Mutating a minibinder against barstar

The target was barstar, the barnase inhibitor, from an unclassified Rathayibacter, and the starting design was a helical minibinder of 73 residues.

Target sequence: MNIAPYTGRPWLFDIEAGDLHLANLIDVTETDGGLIELHASGMRTVEQLWDCYGRALEFPWMVENWPSFAEQMRDLSWYQAFSFLILIRGSGELLADDPGERETFRRISSIIGQAWENSPVRSYSFTTVLLER

Starting design: SKAKVARYRQELENSSAKALKNLSPENQAKILASADKVLEVIKAAEASDDPEAYINKIFQLMNELYDLAESLQ

Co-folded model of the target and the binder:
């Protein structure tokens, strides 16, 4: 199964339902333990987003700012998975109560994917996908 | 499970190849020694009737390899 279209730049994708390459990525990451399905309705503020990611990815420390969030996301050494897909459904609600943070979230998500791509030792990929539904 | 062990073997091969780049022979030897520790547990898991019992140890040793490789960059 070909997952290459979504394991590289820009590491954050707005994708419509029914995409075959996304379905392949879902299957692989589900098998490998790295499929993290989130709902944007629980992430309307930036604090809710950090909390939601922290619970889903079992962050060992509370996250209260973007730099700490990015640090946790670049590590994930406590989470047994080979590659990660963060699948966010209902993306229209994402940070709807903090819309000024949306650009930062997108930039941080791309930076995280780039950091995993540039790892000198790990061969994991990290992808974030936004689905309207 | 046997599938998880096979995935770790593949990841070890890929990670070792990446980690060996641009290192002195002394530091390459450190990487190879760490990778050999992981491989020995992977081989034990491959030979076992209960490979799941080895997954946490393999994970721990892979993280030690990652930490070593990052420290040598």
């Amino acid at each position: 199964m070909n997952i290459a279209p979504y394991t590289g730049r820009p590491w954050l994708f707005d994708i419509e339902a029914g995409d075959l390459h996304l379905a392949n990525l879902i299957d692989v990451t589900e098998t490998d333990g790295g499929l993290i399905e989130l709902h944007a309705s629980g992430m309307r503020t930036v604090e809710q987003l950090w909390d939601c990611y922290g619970r889903a990815l079992e962050f060992p420390w509370m996250v209260e700012n973007w730099p700490s969030f990015a640090e946790q996301m670049r590590d994930l050494s406590w989470y047994q998975a080979f590659s990660f897909l963060i699948l966010i459904r209902g993306s229209g609600e994402l940070l709807a109560d903090d819309p000024g943070e949306r650009e930062t979230f997108r930039r941080i998500s791309s930076i995280i994917g780039q950091a995993w791509e540039n790892s000198p030792v790990r061969s994991y990929s990290f992808t974030t996908v936004l689905l309207e539904r | 499970s046997k599938a998880k062990v096979a995935r770790y073997r593949q990841e070890l091969e890929n990670s070792s190849a990446k980690a060996l780049k641009n290192l002195s022979p002394e530091n390459q030897a450190k990487i190879l020694a760490s990778a050999d520790k992981v491989l020995e547990v992977i081989k034990a898991a491959e030979a076992s009737d209960d490979p799941e019992a080895y997954i946490n140890k393999i994970f721990q040793l892979m993280n030690e390899l990652y930490d070593l490789a990052e420290s040598l960059q």

All structures and changes in binding described here were computed, and none was measured in the lab.

The binder rested on barstar through its first and third helices. On helix 1, Arg7, Tyr8 and Glu11 gathered around target Phe82, while Ser15 and Lys18 hydrogen-bonded to the backbone of the target loop running from Ser119 to Tyr124. On helix 3, Asn56, Phe59 and Asn63 met target Ser77 to Gln80, and Tyr66, Ala69, Glu70 and Gln73 lay along target Pro120 to Arg122. Each new design was made from, and compared with, the best so far, called the working design.

1. Phe59Thr was predicted to hurt binding. In helix 3, the phenylalanine ring had rested against target Trp78, Tyr79 and Gln80. With threonine the binder could not be placed reliably, so there were no new contacts to inspect. A short, branched side chain probably could not cover the same surface.

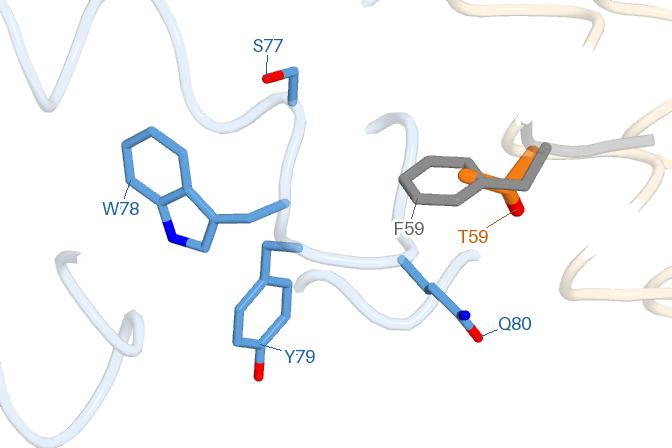
Phe59Thr near target Ser77 to Gln80, with the old side chain gray, the new one orange and target residues blue. Throughout, dashed lines are the polar contacts of just the one model drawn; the discussion ignores those that don't recur across predictions.

2. With Phe59Tyr, predicted affinity for the target worsened. Tyrosine preserved the ring and added only a hydroxyl, yet the binder's position was again uncertain. Together with the threonine result, this suggested a site suited to a side chain both large and nonpolar. The starting sequence remained the working design.

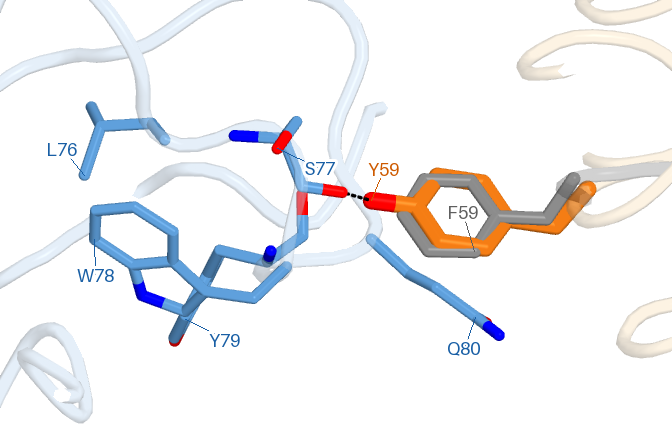
Phe59Tyr beside target residues Leu76 to Gln80.

3. The Tyr8Trp mutation seemed to help modelled binding. Both the old and the new ring in helix 1 lay against target Phe82, but their surroundings changed. Binder Phe59 left target Tyr79 and reached Ala81 and Phe82, and binder Met62 also met Phe82 as binder Arg7 lost touch with it. The larger indole may have encouraged a snugger nonpolar cluster around that target ring. This became the working design.

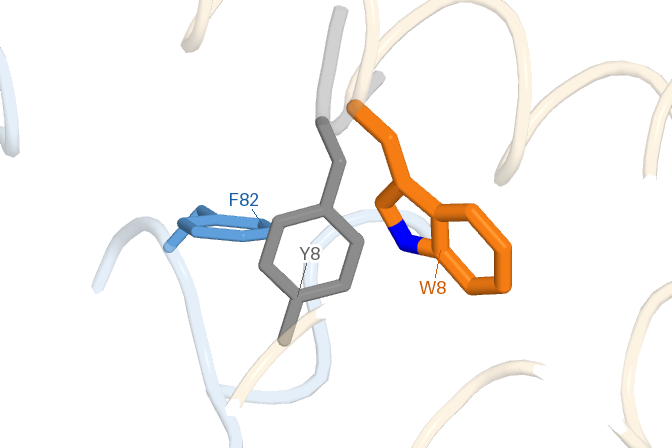
Tyr8Trp beside target Phe82.

4. For Asn14Arg, the predicted direction of binding was downward. Asparagine in helix 1 had only grazed target Ser123. Arginine made fuller contact, but binder Glu11 lost its hydrogen bond to the backbone of that same serine. The added packing may not have repaid the lost polar contact, and Asn14 was retained.

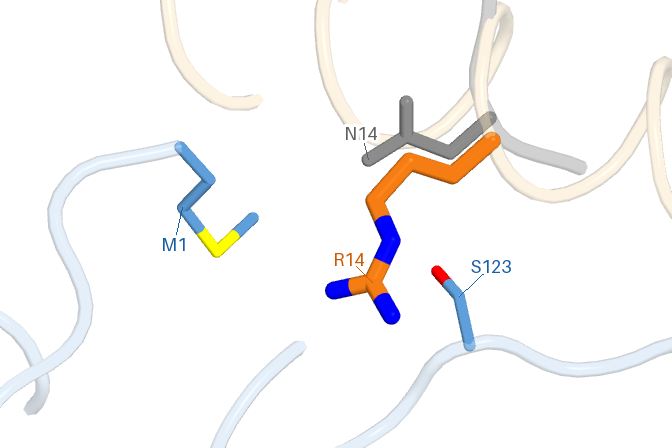
Asn14Arg with target Met1 and Ser123.

5. Where Met62Arg was made, computed affinity climbed sharply. Methionine in helix 3 had simply leaned on target Phe82. Arginine kept that contact and added hydrogen bonds to the backbone of target Ser77 and Ala81. Its long stem and hydrogen-donating tip plausibly suited a loop offering both a ring and backbone carbonyls. On helix 1, Lys4 gained a hydrogen bond to the backbone of target Thr31, and Arg7 exchanged its salt bridge with target Asp32 for contact with target Val28 and Thr31. Arg62 joined Trp8 in the working design.

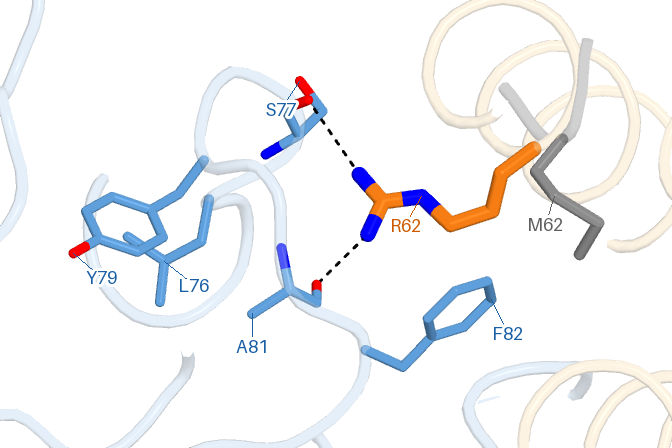
Met62Arg among target Leu76, Ser77, Tyr79, Ala81 and Phe82.

6. Glu70Gln appeared to weaken predicted binding. In the working design, this glutamate near the end of helix 3 touched target Pro120 and formed a salt bridge with target Arg122. Glutamine, similar in size but neutral, kept only the proline contact, which pointed to the charge as the useful feature. Helix 1 also shifted: Lys4 lost its bond to target Thr31, and Arg7 left target Val28 and paired again with Asp32. The mutation was dropped.

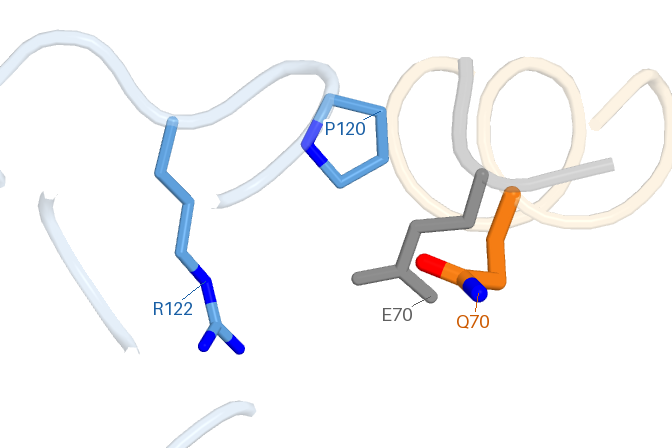
Glu70Gln with target Pro120 and Arg122.

7. After Ala69Val, expected affinity was roughly maintained. Alanine in helix 3 had touched target Val121, and valine reached Pro120 as well. However, binder Glu70 lost its own contact with that proline, so one contact may simply have replaced another. The working design kept alanine.

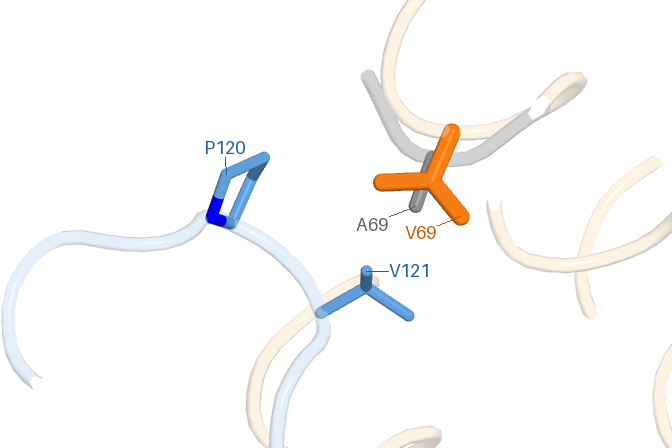
Ala69Val next to target Pro120 and Val121.

8. The Asn14Ser mutation seemed to hurt modelled binding badly. By this stage asparagine sat against target Ser123, which the shorter serine hardly reached, and binder Lys4 and Arg7 shifted as in design 6. Since arginine had also fared worse here, albeit in an earlier working design, the position seemed to prefer asparagine's intermediate size, and it stayed.

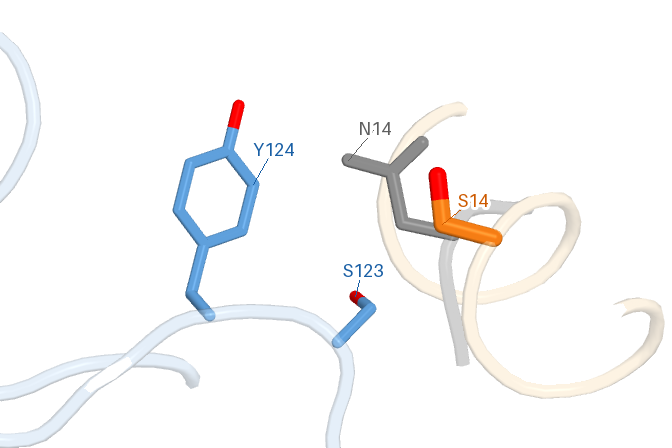
Asn14Ser near target Ser123 and Tyr124.

9. With Tyr66Val in place, predicted affinity fell steeply. Valine in helix 3 still touched target Val121 and Arg122, as tyrosine had, and binder Arg62 even gained contact with target Tyr124. The local contacts therefore did not explain the size of the loss. A broad ring may have covered the loop better, and the shift of binder Lys4 and Arg7 also recurred. Tyr66 was kept.

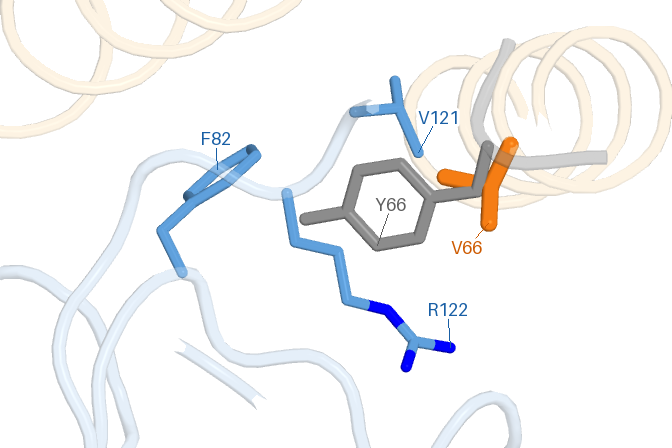
Tyr66Val with target Phe82, Val121 and Arg122.

10. Glu11Ser and Phe59His, made together, were predicted to harm binding greatly. In helix 1, serine removed a negative charge close to target Asp32 and still met Phe82 and Ser123, but gave up glutamate's contacts with target Ser83 and Tyr124. In helix 3, histidine stayed against target Gln80 and hydrogen-bonded to the backbone of Tyr79, but lost Ala81 and Phe82. Both mutations shed packing, so neither could be blamed alone, and neither was carried forward.

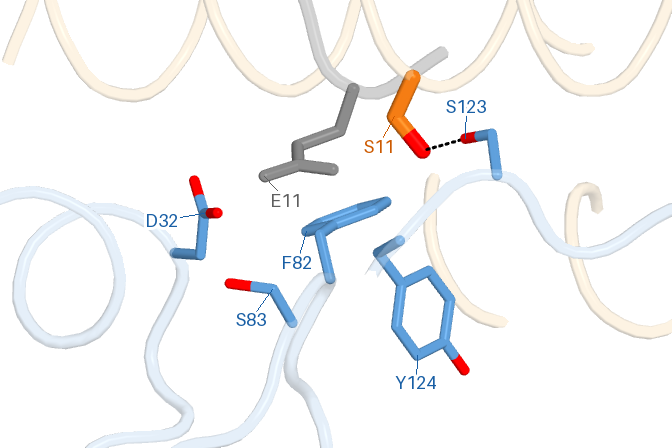
Glu11Ser among target Asp32, Phe82, Ser83, Ser123 and Tyr124.

11. On making Phe59Gln, computed affinity worsened markedly. The ring had been lying against target Gln80, Ala81 and Phe82, and with glutamine no dependable arrangement of the complex emerged. As with threonine and tyrosine, a more polar side chain seemed a poor substitute, so Phe59 remained.

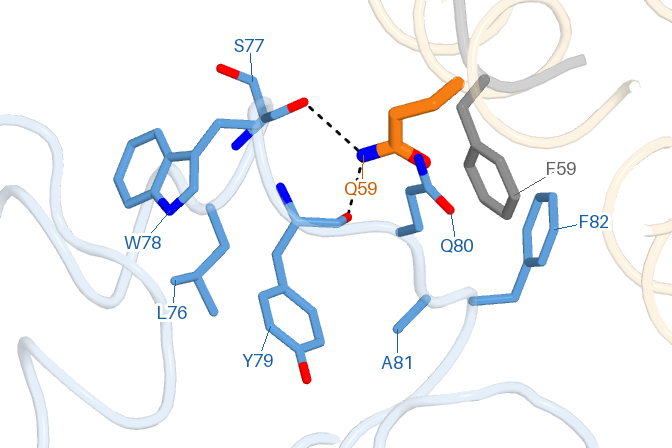
Phe59Gln along target residues Leu76 to Phe82.

12. The pair Lys18Glu and Glu70Arg seemed to damage modelled binding severely. Lysine in helix 1 had hydrogen-bonded to the backbone of target Trp116, Glu117, Ser119 and Arg122 while lying across the loop. Glutamate, whose side chain cannot donate such bonds, only brushed target Pro120 and Arg122. Arginine at binder position 70 lost the salt bridge to target Arg122 and scarcely reached Pro120. Either charge reversal could have been costly, and both were discarded.

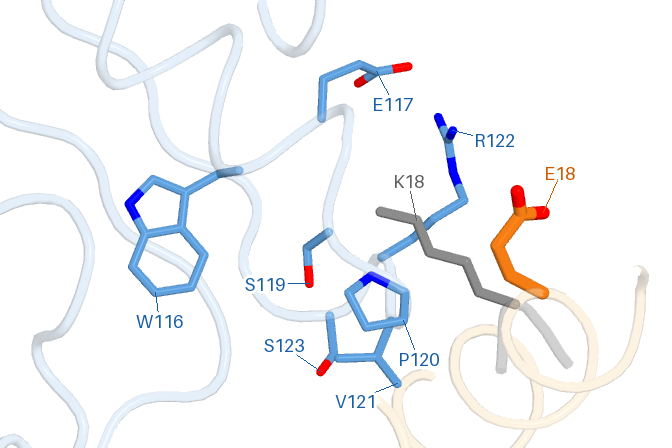
Lys18Glu with target Trp116, Glu117 and Ser119 to Ser123.

13. Where Leu65Phe was introduced, expected affinity dropped a long way. Leucine in helix 3 had nestled against target Val121, whereas the larger phenylalanine made only marginal contact. Binder Tyr66 gained contact with target Tyr124, but Lys4 and Arg7 shifted again and Trp8 lost a hydrogen bond to the backbone of target Asp32. The rigid ring may have altered how the helices sat, and leucine was retained.

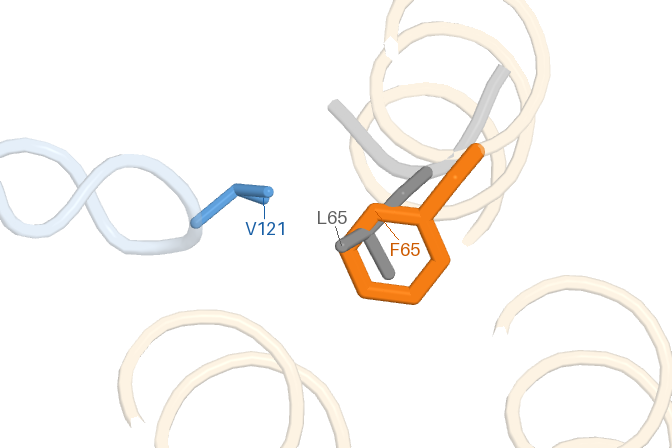
Leu65Phe beside target Val121.

14. Ala19Arg with Glu70Lys was predicted to weaken binding substantially. Alanine, late in helix 1, had fitted against target Val121 while its backbone hydrogen-bonded to that of target Pro120. Arginine replaced these contacts with a bond to the Val121 backbone. Lysine at binder position 70 made no lasting contact, forfeiting the salt bridge. Crowding and charge reversal were both plausible causes that this design could not separate, and it was set aside.

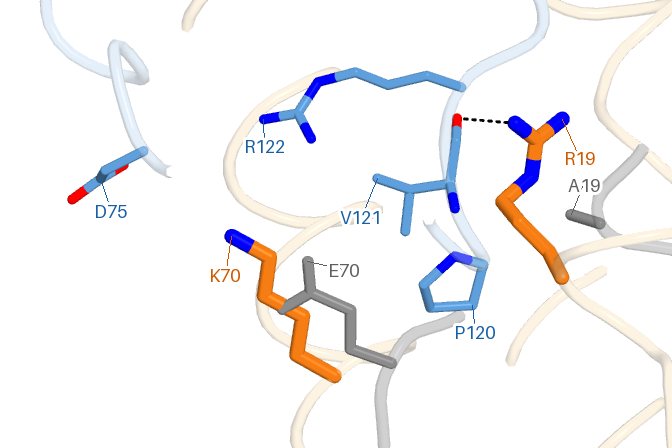
Ala19Arg and Glu70Lys with target Asp75, Pro120, Val121 and Arg122.

15. Under Glu70Ile, computed affinity became much worse. Isoleucine still touched target Pro120 but could not pair with Arg122, and the familiar shift of binder Lys4 and Arg7 returned. As glutamine had suggested, contact with the proline apparently could not make up for the missing negative charge. Glu70 stayed.

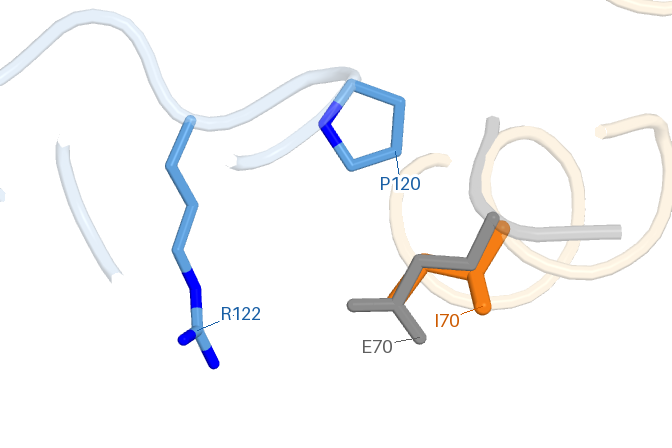
Glu70Ile near target Pro120 and Arg122.

16. Ala17Glu and Gln73Trp together seemed to help predicted binding. Position 17 in helix 1 had no persistent target contact as either alanine or glutamate. At the binder's C-terminus, tryptophan lay against target Pro120, as glutamine had. Binder Lys18 gained contact with target Tyr124, while binder Glu11 lost target Ser83 and Tyr124, and binder Asn14 lost target Ser123. Aromatic rings often stack well on proline, but the contacts did not settle which mutation mattered. Both entered the working design.

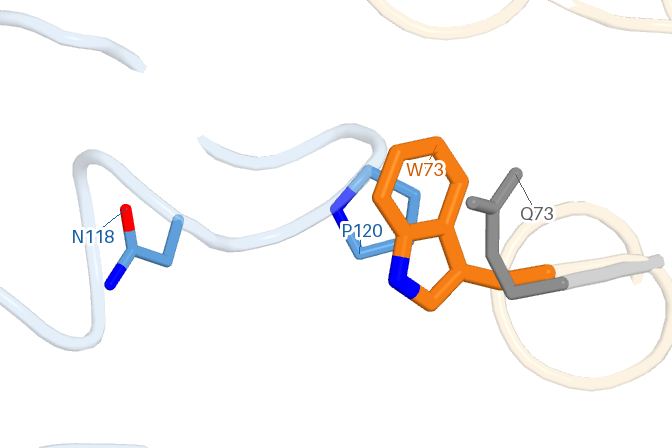
Gln73Trp with target Asn118 and Pro120.

Design 16 was the best overall, carrying Tyr8Trp, Ala17Glu, Met62Arg and Gln73Trp. Its interface was modelled with confidence, and it was predicted to bind far better than the starting design.

Final design: SKAKVARWRQELENSSEKALKNLSPENQAKILASADKVLEVIKAAEASDDPEAYINKIFQLRNELYDLAESLW

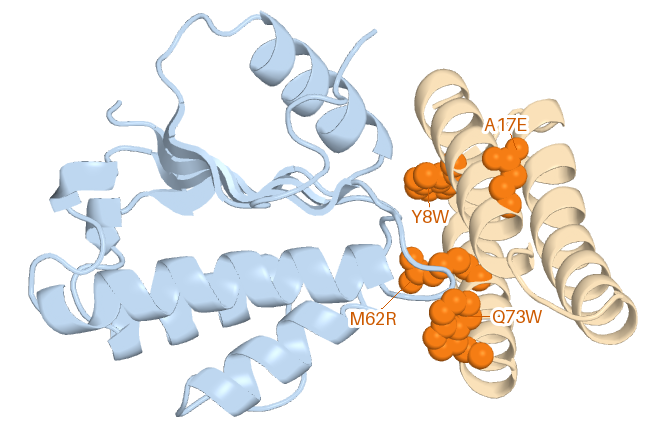
The final complex, with the target pale blue, the binder pale orange and side chains that differ from the start as orange spheres.

The predictions favored a binder that held two target loops at once. Around target Phe82, they preferred tryptophan at binder position 8, phenylalanine at 59 and arginine at 62, which combined packing with hydrogen bonds to the loop backbone. Along target Pro120 to Arg122, they favored leucine at binder position 65, a broad tyrosine ring at 66 and a negative charge at 70. Asparagine suited position 14, and position 69 tolerated either alanine or valine.

The favored design also had a lysine at 18 donating hydrogen bonds to the target backbone, a small alanine at 19, and Trp73 together with Glu17, although these positions were tested only in paired mutations. The predictions disfavored more polar residues at 59, a small branched one at 66, a bulky ring at 65, and any tested loss of the negative charge at 70. A salt bridge between binder Arg7 and target Asp32 recurred in many poorer designs, so it was no sign of progress on its own. Above all, the predictions favored side chains that covered target Phe82, Pro120 and Val121 while supplying hydrogen bonds to the backbone around them.